# Tuning an antibody Fv against the LexA repressor

The starting design is an antibody Fv that lies across a mostly helical face of the bacterial LexA repressor. Structures and binding effects throughout are computed predictions, and none has been measured.

Target sequence: MGYYDSVYSEELPHRAISLYMYLKERTDKKGQCFPAMSTIAEELNLSRRTIQRAVADLEKAGFIKTEQRFRRKGGKSSLLYTILK

Starting design: VH: EVQLQESGPSLVKPSQTLSLTCSVTGDSRRLLFWSWIRKFPGNKLEYMGYITYFGETHYHPSLKSRISITRDTSKNQYYLQLNSVTTEDTATYYCASTIADVWGAGTTVTVSS VL: DIVLTQSPATLSVTPGDSVSLSCRASQSVDDDLHWYQQKSHESPRLLIKYADELVSGIPSRFSGSGSGTDFTLSINSVETEDFGMYFCQQDSKSNYTFGGGTKLEIK

Predicted starting complex, target first:
């Protein structure tokens, strides 16, 4: 089981590896998921600040991308996460 | 609520393999990492390595030739094997989860002839 | 490996005193620095994560500060149950390390 080998590099902090594993477990066939920030925070026992830093770590390293989603009335919804590698 | 408990021998002879079990009870669905950490006499702590929810392992390089961390998901148990032990491996061994905010009670292992 | 140096090695105080414990990293760990308490015959207990985030259930007299290489754990008005060992730990890079500890003891 080696499809996480690159994410376990010494260049990524533990918070980033944790978030990657969380997202990967929840992706659909397109490699996409959209857990709410409050759900991630509760399930990983991490602050919003730490999760946002982990998202930035993963985006900078090219493991994920994020897209802002909107409700039908135009208010912001949760992010769409796409696993890239 | 999750509880971790270490079990295994308290005395191991030099050159033998140390084998420990971490038993997990309670709701462990949110746990992504199971780590082994040891505390030497003199209160020095060492992070030995971990196994992930997906079965991937990472070991401290100083231990990589001797350590194996494995799991049995059907028993909700996680295992440490440390080969070719010496008296320098005498320590209290802990299993811990996630950012190590859930720890077992620890098990003291003495390596002595 | 990133070396975490804790000082002082021992800190002797009277209940009611306020104290600060230092942890210095050999290279930047950003805010990936955590604080544990370990009393005799107990497992470590996480107090502060990510430099300054108080863990749920930990008394508010504990606080953390710092980033990069210099970190502080503060205890405002030490209580008798606070005596024991305190360790910092980093997980900024995959070879996670602990500091050598500070013993907080009664004067």
């Amino acid at each position: 089981m080696g499809y996480y080998d690159s994410v376990y590099s010494e260049e990524l902090p533990h918070r980033a590896i944790s978030l990657y594993m969380y997202l990967k477990e929840r992706t659909d066939k397109k490699g996409q998921c959209f857990p709410a920030m409050s759900t991630i925070a509760e399930e990983l026992n991490l602050s919003r600040r730490t999760i946002q830093r982990a998202v930035a770590d993963l985006e900078k390293a090219g493991f994920i991308k994020t897209e802002q989603r909107f409700r039908r009335k135009g208010g912001k919804s949760s992010l769409l996460y796409t696993i890239l590698k | 609520e999750v509880q971790l408990q270490e079990s295994g021998p308290s005395l191991v002879k030099p050159s033998q393999t140390l084998s420990l079990t971490c038993s997990v009870t309670g709701d462990s669905r949110r746990l992504l990492f199971w780590s082994w950490i040891r505390k030497f006499p003199g209160n020095k702590l060492e992070y030995m390595g971990y196994i992930t929810y997906f079965g991937e392992t990472h070991y401290h390089p100083s231990l990589k030739s001797r350590i194996s961390i494995t799991r049995d998901t059907s028993k909700n148990q996680y295992y440490l094997q440390l080969n070719s032990v010496t008296t320098e491996d005498t320590a209290t061994y802990y299993c811990a989860s996630t950012i190590a905010d859930v720890w077992g009670a620890g098990t003291t292992v003495t390596v002595s002839s | 490996d990133i070396v975490l140096t804790q000082s002082p090695a021992t800190l002797s105080v009277t209940p009611g005193d306020s104290v600060s414990l230092s942890c210095r990293a050999s290279q930047s760990v950003d805010d990936d620095l955590h604080w544990y308490q370990q009393k005799s015959h107990e497992s470590p207990r996480l107090l502060i994560k990510y430099a300054d985030e108080l863990v749920s259930g930990i008394p508010s007299r504990f606080s953390g500060s710092g980033s990069g290489t210099d970190f502080t754990l503060s205890i405002n008005s030490v209580e008798t149950e606070d005596f024991g060992m305190y360790f910092c730990q980093q997980d900024s890079k995959s070879n996670y390390t602990f500091g050598g500890g500070t013993k907080l003891e009664i004067k």

Numbering runs sequentially along each chain, without an antibody numbering scheme.

Heavy-chain CDR-H1 and CDR-H2 cover the target's helix around I17, S18 and M21, reaching out to Y4, Y8 and E25. The light chain takes a more polar patch: CDR-L3 sits on the target's H14, while CDR-L1 and CDR-L2 offer acidic side chains to its R15, R49 and R53.

Each step applies substitutions to the parent, meaning the best design so far, and is judged against it.

## 1. Heavy-chain E56V and light-chain K49F

Heavy-chain E56 rests against the target's Y4 and Y8. Light-chain K49, a framework residue, hydrogen bonds to the backbone of the target's N45. With both substitutions, the target is predicted to find the Fv a looser partner.

The valine keeps both tyrosine contacts, and heavy-chain T52 gains a hydrogen bond to Y8, but the phenylalanine only grazes N45. Losing the lysine's hydrogen bond is a plausible cost, though the valine may contribute.

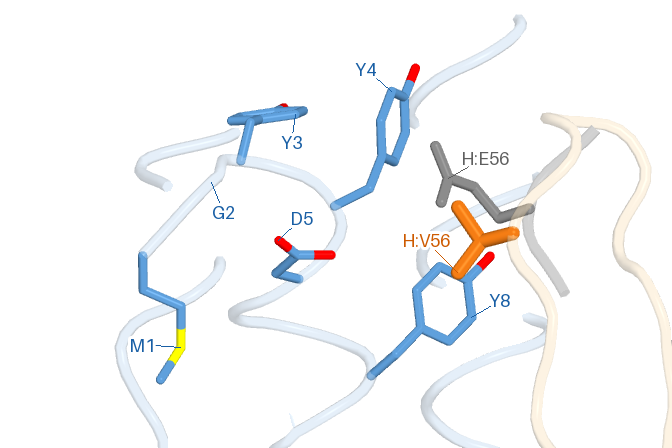
Heavy-chain E56V near the target's Y4 and Y8, with the old side chain gray, the new one orange and target residues blue. Each close-up shows one of several predicted models, with close polar atoms joined by dashes; the discussion ignores those that don't recur across predictions.

## 2. Light-chain D32W, E53W and D91N

D32 forms a salt bridge with the target's R15, and E53 hydrogen bonds to its S47 and T50. D91 lies against the target's H14, with a hydrogen bond between their backbones. The predicted outcome is a far looser binder than the parent.

The variant has no reliable docked position, so its contacts can't be read. Two bulky indoles may simply be too much for this polar patch.

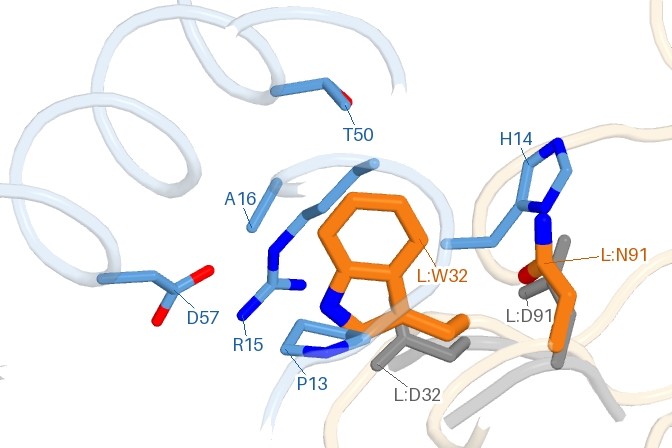
Light-chain D32W and D91N laid onto the parent's pose, near the target's P13, H14 and R15.

## 3. Light-chain Y50W and S94G

Y50 nestles among the target's R15, L46 and T50, while S94 just brushes its E10. Compared with the parent, this variant shows a large loss of predicted affinity.

No dependable pose emerges. Tryptophan is still aromatic, but its wider ring may not fit the tyrosine's space. Glycine could also make CDR-L3 more flexible.

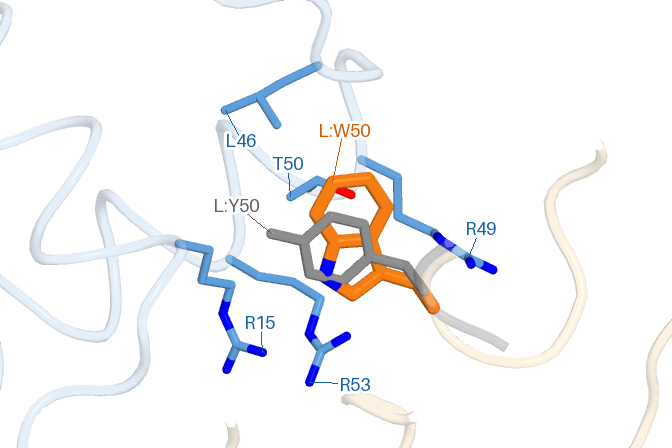
Light-chain Y50W beside the target's R15, L46 and T50.

## 4. Heavy-chain R30G and F54M, light-chain K49Y

Heavy-chain R30 hydrogen bonds to the target's E42 backbone and leans on E43. Heavy-chain F54 touches the target's M21 and E25, and light-chain K49 bonds to its N45 backbone. Under these substitutions, computed affinity drops sharply.

The complex is too uncertain to inspect. As in step 1, an aromatic replacement for K49 accompanies a loss, but glycine's effect on the shape of CDR-H1 is another suspect.

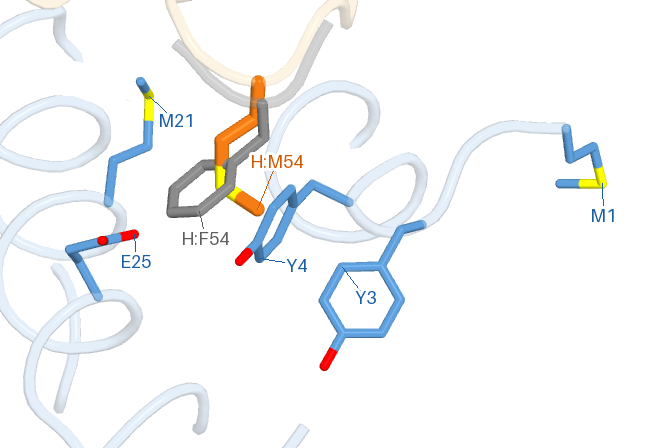
Heavy-chain F54M with the target's Y4, M21 and E25.

## 5. Heavy-chain F33H and light-chain E53H

Heavy-chain F33 sits centrally, against the target's H14, I17, S18 and M21. Light-chain E53 accepts hydrogen bonds from the target's S47 and T50. Versus the parent, the variant is predicted to be much the weaker binder.

It finds no convincing placement. One histidine probably brings unwelcome polarity to a largely nonpolar contact, while the other removes a carboxylate from a basic neighborhood. Either could be enough.

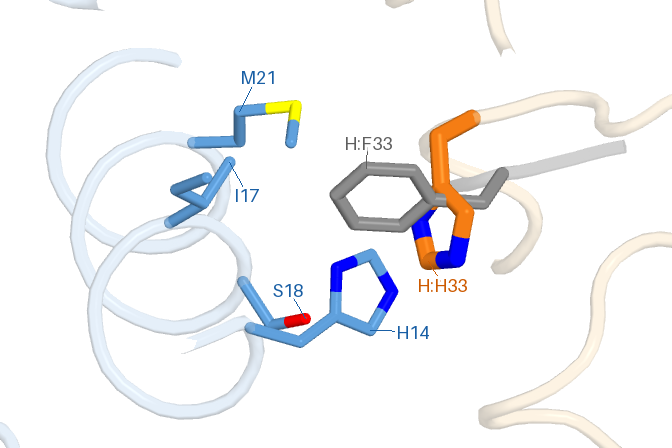
Heavy-chain F33H facing the target's H14, I17, S18 and M21.

## 6. Light-chain D31W and Y50R

D31 pairs with the target's R15 and R53, and Y50 lies against its R15, L46 and T50. The expectation from the modelling is that these substitutions greatly weaken binding.

There is no trustworthy pose, but charge offers a likely explanation: the pair removes an acid and adds an arginine right beside the target's own arginines.

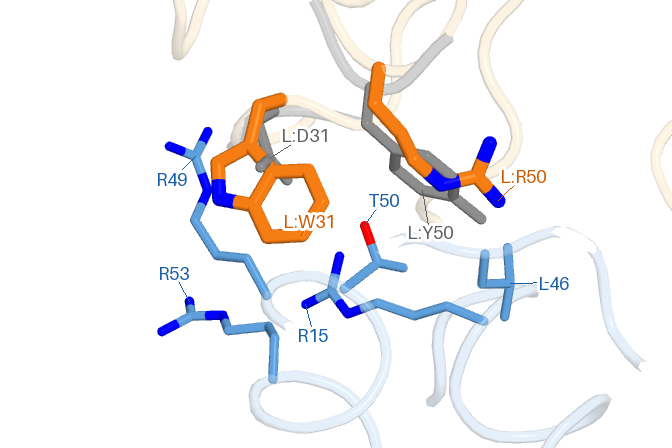
Light-chain Y50R and D31W near the target's R15, R49 and R53.

## 7. Heavy-chain G55V and light-chain D32W

Heavy-chain G55 has no consistent target contact, while light-chain D32 makes its salt bridge to the target's R15. Given this pair, the target should find the Fv a far looser partner, according to the prediction.

Docking is again uncertain. Both variants containing D32W have fared badly, which suggests crowding without proving it. Valine may also strain a CDR-H2 turn that relies on glycine's backbone freedom.

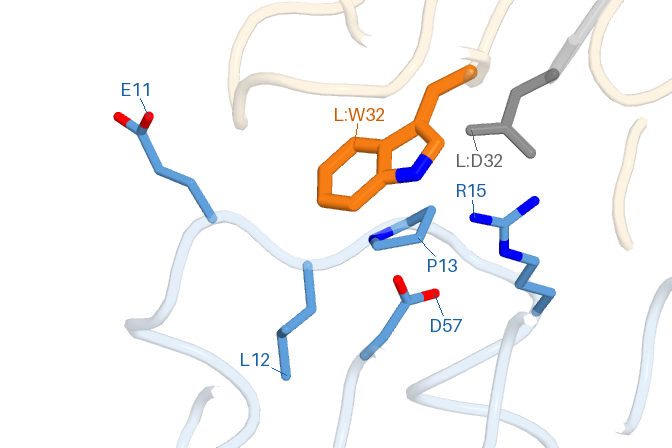
Light-chain D32W beside the target's P13 and R15.

## 8. Light-chain D30Y, D91G and Y96F

D30 only skims the target's R15. D91 and Y96 both touch and hydrogen bond to the target's H14, D91 through its backbone. The computed result is a binder likely far looser than the parent.

No clear binding geometry remains. Phenylalanine lacks the tyrosine's hydroxyl and glycine may loosen the loop, so the hold on H14 could suffer from both sides. The added tyrosine's role is unknown.

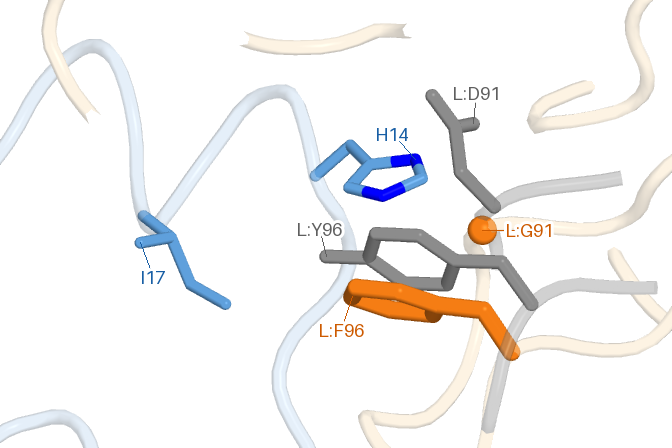
Light-chain D91G and Y96F with the target's H14 and I17.

## 9. Heavy-chain G55D and light-chain Y50V

Heavy-chain G55 makes no lasting contact, whereas light-chain Y50 covers the target's R15, L46 and T50. In comparison to the parent, the variant loses a great deal of predicted affinity.

Its placement is unresolved. Larger, charged and smaller replacements for light-chain Y50 have all appeared in poor variants, suggesting that tyrosine fits particularly well. None came alone, however, and losing the glycine may matter here too.

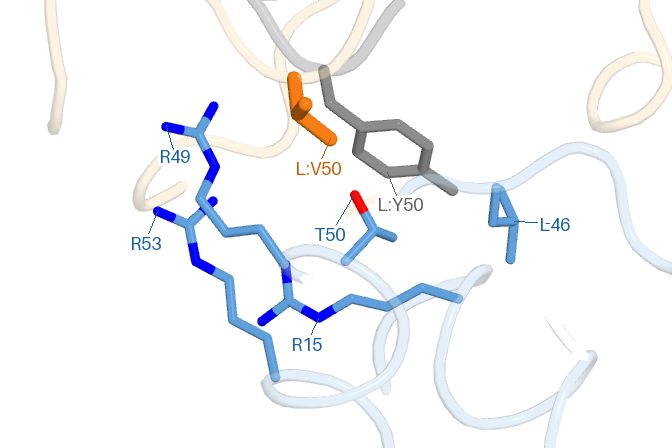
Light-chain Y50V near the target's R15, L46 and T50.

## 10. Heavy-chain F33Y, Y50F and I99R

F33 contacts the target's H14, I17, S18 and M21. Heavy-chain Y50 lightly touches the target's Y8 and I17, and I99 in CDR-H3 grazes its H14, N45 and L46. Under this trio, modelled affinity falls steeply.

No credible complex is available to explain it. A hydroxyl at position 33 and a charge at 99 may both be costly to bury in the middle of the interface.

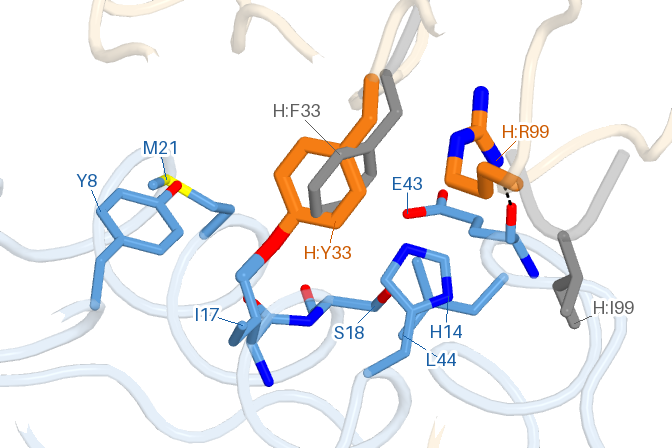
Heavy-chain F33Y and I99R near the target's H14, I17, M21 and L44.

## 11. Light-chain D91S and S92A

D91 holds the target's H14 through packing and a backbone hydrogen bond, and S92 brushes its L12 and P13. Versus the parent, this variant is predicted to be the stronger binder, and it becomes the new parent.

Serine preserves both interactions with H14, and alanine stays in light contact. Heavy-chain R30, L32 and F54 actually lose packing against the target's E43, L44 and E25, respectively, so the contacts don't explain the gain. Perhaps serine supports the backbone bond without burying a charge. Asparagine and glycine here came with other substitutions, so they are hard to compare.

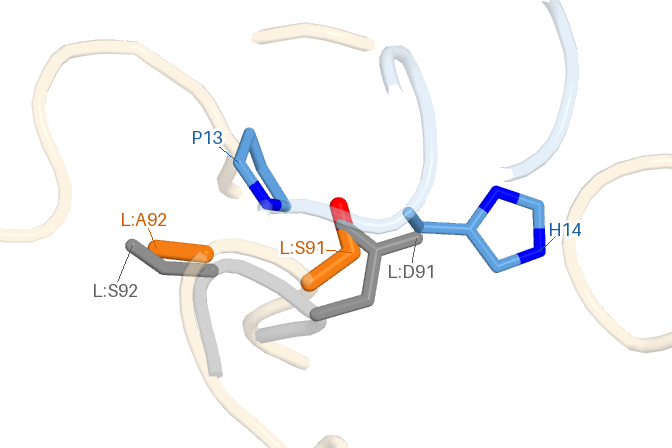
Light-chain D91S and S92A beside the target's P13 and H14.

## 12. Heavy-chain T52I and Y53K, light-chain L54S

Heavy-chain T52 touches the target's Y8 and M21. In this parent, heavy-chain Y53 both lies against and hydrogen bonds to the target's E25. Light-chain L54 has no regular contact. The prediction is that binding stays about the same, so the parent is kept.

Isoleucine retains the threonine's contacts, lysine forms a salt bridge with E25, and serine stays clear of the target. Heavy-chain F54 regains E25 while F33 loses S18. These exchanges may roughly cancel.

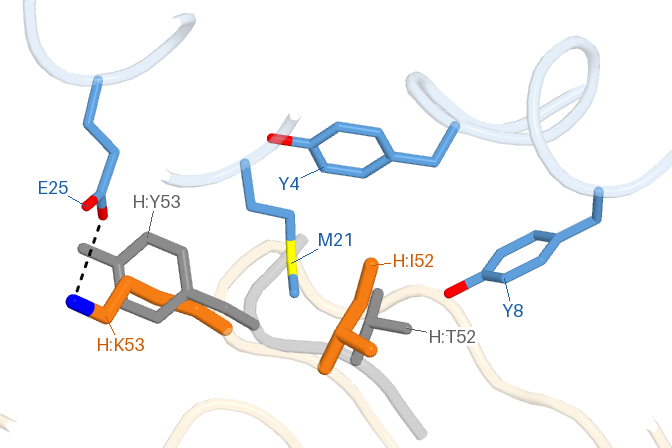
Heavy-chain T52I and Y53K with the target's Y8, M21 and E25.

## 13. Heavy-chain E56D and light-chain Y96K

Heavy-chain E56 now rests on the target's Y8, and light-chain Y96 on its H14. With these substitutions built in, the target is expected to find the Fv a looser partner, and neither is kept.

Aspartate adds a hydrogen bond to Y8 and lysine still touches H14, so the contacts alone don't account for the loss. A flexible, charged chain may be a poorer neighbor for histidine than an aromatic ring.

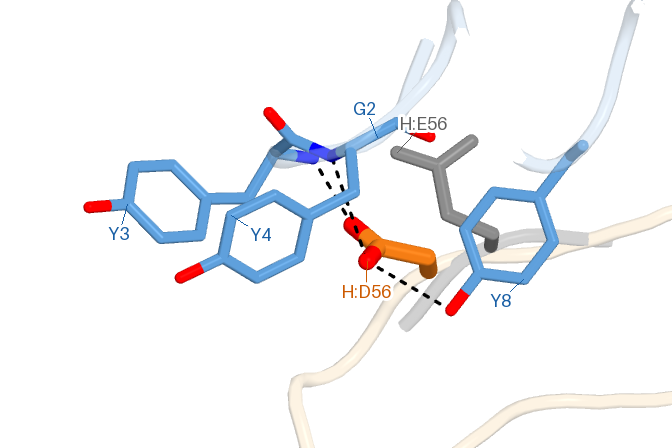
Heavy-chain E56D near the target's Y4 and Y8.

## 14. Heavy-chain L32F and Y53P

L32 sits against the target's S18 and M21, while Y53 engages its E25. The computed outcome is a binder on par with the parent, which stays in place.

Phenylalanine reaches the target's M21, Y22 and L44, while proline gives up E25 and only grazes M21. Heavy-chain R30 picks up packing and a backbone hydrogen bond at the target's E43, and F54 touches E25. These gains may offset the missing tyrosine.

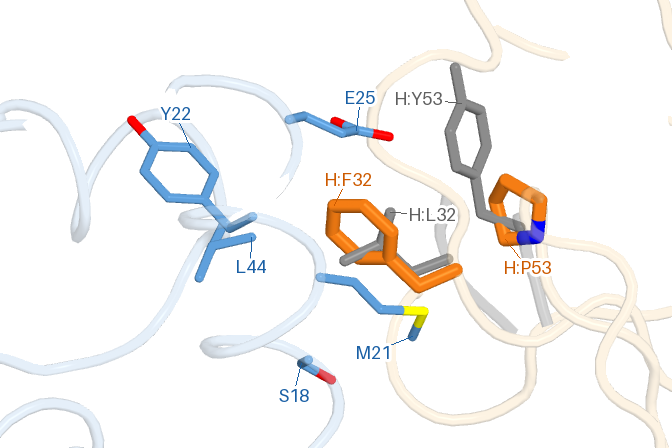
Heavy-chain L32F and Y53P near the target's M21, Y22, E25 and L44.

## 15. Heavy-chain R30H, F54L and E56Q

R30 has no steady contact in this parent. F54 touches the target's M21, and E56 its Y8. Compared with the parent, the variant shows essentially no change in predicted affinity and is not carried forward.

Histidine makes no steady contact either, leucine covers the target's Y20 and M21, and glutamine shifts to its Y4. This edge seems tolerant, with leucine supplying enough nonpolar surface to stand in for the ring.

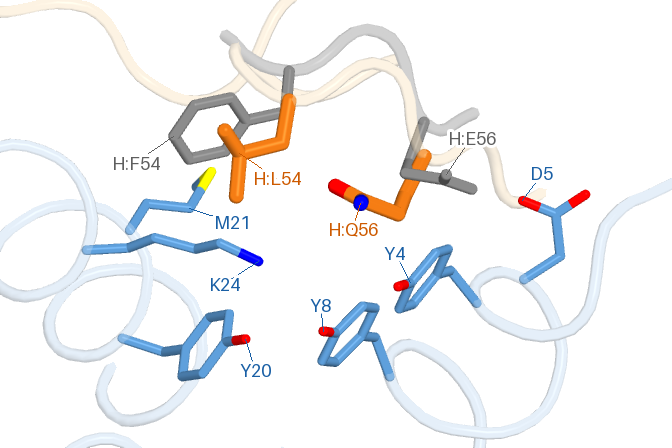
Heavy-chain F54L and E56Q with the target's Y4, Y8, Y20 and M21.

## 16. Heavy-chain Y53K and F54L, light-chain D32N

Heavy-chain Y53 hydrogen bonds to and leans on the target's E25, heavy-chain F54 touches its M21, and light-chain D32 pairs with its R15. Under these substitutions, predicted affinity goes up, and all three pass into the new parent.

Lysine makes a salt bridge with E25 and leucine keeps M21. Asparagine only brushes the target's P13 and R15, and heavy-chain F33 loses S18. The D32 salt bridge is evidently dispensable here, so bulk better explains any harm from D32W.

Y53K and F54L each appeared earlier in neutral variants. The gain could come from their pairing, from D32N, or from all three together.

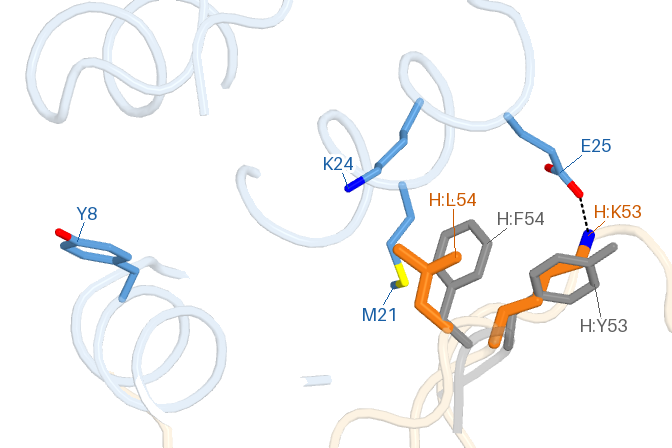
Heavy-chain F54L and Y53K beside the target's M21 and E25.

## 17. Heavy-chain Y50D and T52V

Heavy-chain Y50 barely reaches the target's I17, and T52 rests on its M21. Versus the parent, this variant is predicted to be about an equally good binder, so the parent stands.

Aspartate hydrogen bonds to the target's Y8, and valine touches both Y8 and M21. Heavy-chain H58 and light-chain S94 also meet Y8, while heavy-chain L54 reaches the target's Y20. The cost of taking a carboxylate out of water may cancel these additions.

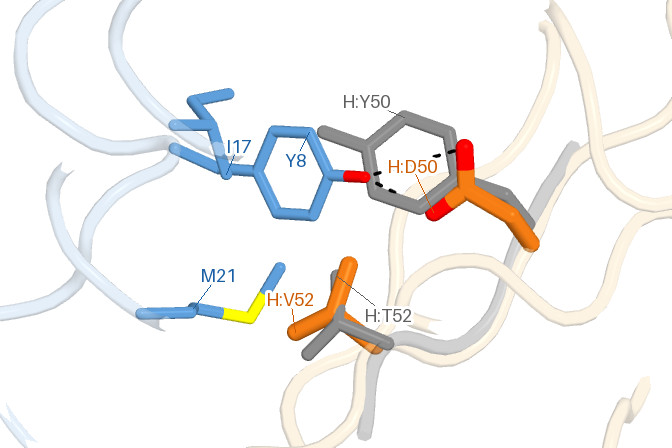
Heavy-chain T52V and Y50D near the target's Y8, I17 and M21.

## What this target wants from a binder

The best design comes from step 16. It carries heavy-chain Y53K and F54L with light-chain D32N, D91S and S92A, has a confidently modelled interface, and is predicted to bind far better than the starting design.

Final design: VH: EVQLQESGPSLVKPSQTLSLTCSVTGDSRRLLFWSWIRKFPGNKLEYMGYITKLGETHYHPSLKSRISITRDTSKNQYYLQLNSVTTEDTATYYCASTIADVWGAGTTVTVSS VL: DIVLTQSPATLSVTPGDSVSLSCRASQSVDDNLHWYQQKSHESPRLLIKYADELVSGIPSRFSGSGSGTDFTLSINSVETEDFGMYFCQQSAKSNYTFGGGTKLEIK

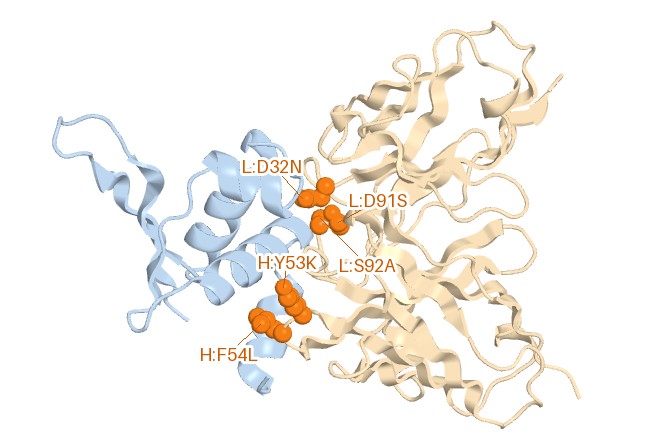
The whole final complex, with the target pale blue, the binder pale orange and side chains that differ from the start as orange spheres.

Every step combined substitutions, so preferences at single positions are inferences.

On the heavy chain, the predictions favor nonpolar cover for the target's H14, I17 and M21, centered on F33 and supported by L32, L54 and I99. Lysine at 53 suits the target's E25. Positions 32 and 52 accept other hydrophobic side chains, but extra contacts around the target's Y8 bring no evident benefit.

On the light chain, they favor acids at 31, 52 and 53 facing the target's R15, R49 and R53, with E53 also bonding to S47 and T50. Y50 packs within that patch, and K49 holds the target's N45 backbone. The target's H14 is best served by serine at 91 and tyrosine at 96, with alanine alongside at 92. A compact, neutral asparagine works at 32.

The predictions argue against tryptophan or added positive charge near the target's arginines, polar replacements for heavy-chain F33, and aromatics in place of light-chain K49. Replacing light-chain Y50, light-chain Y96 or heavy-chain G55 also appears only in variants predicted to bind more weakly.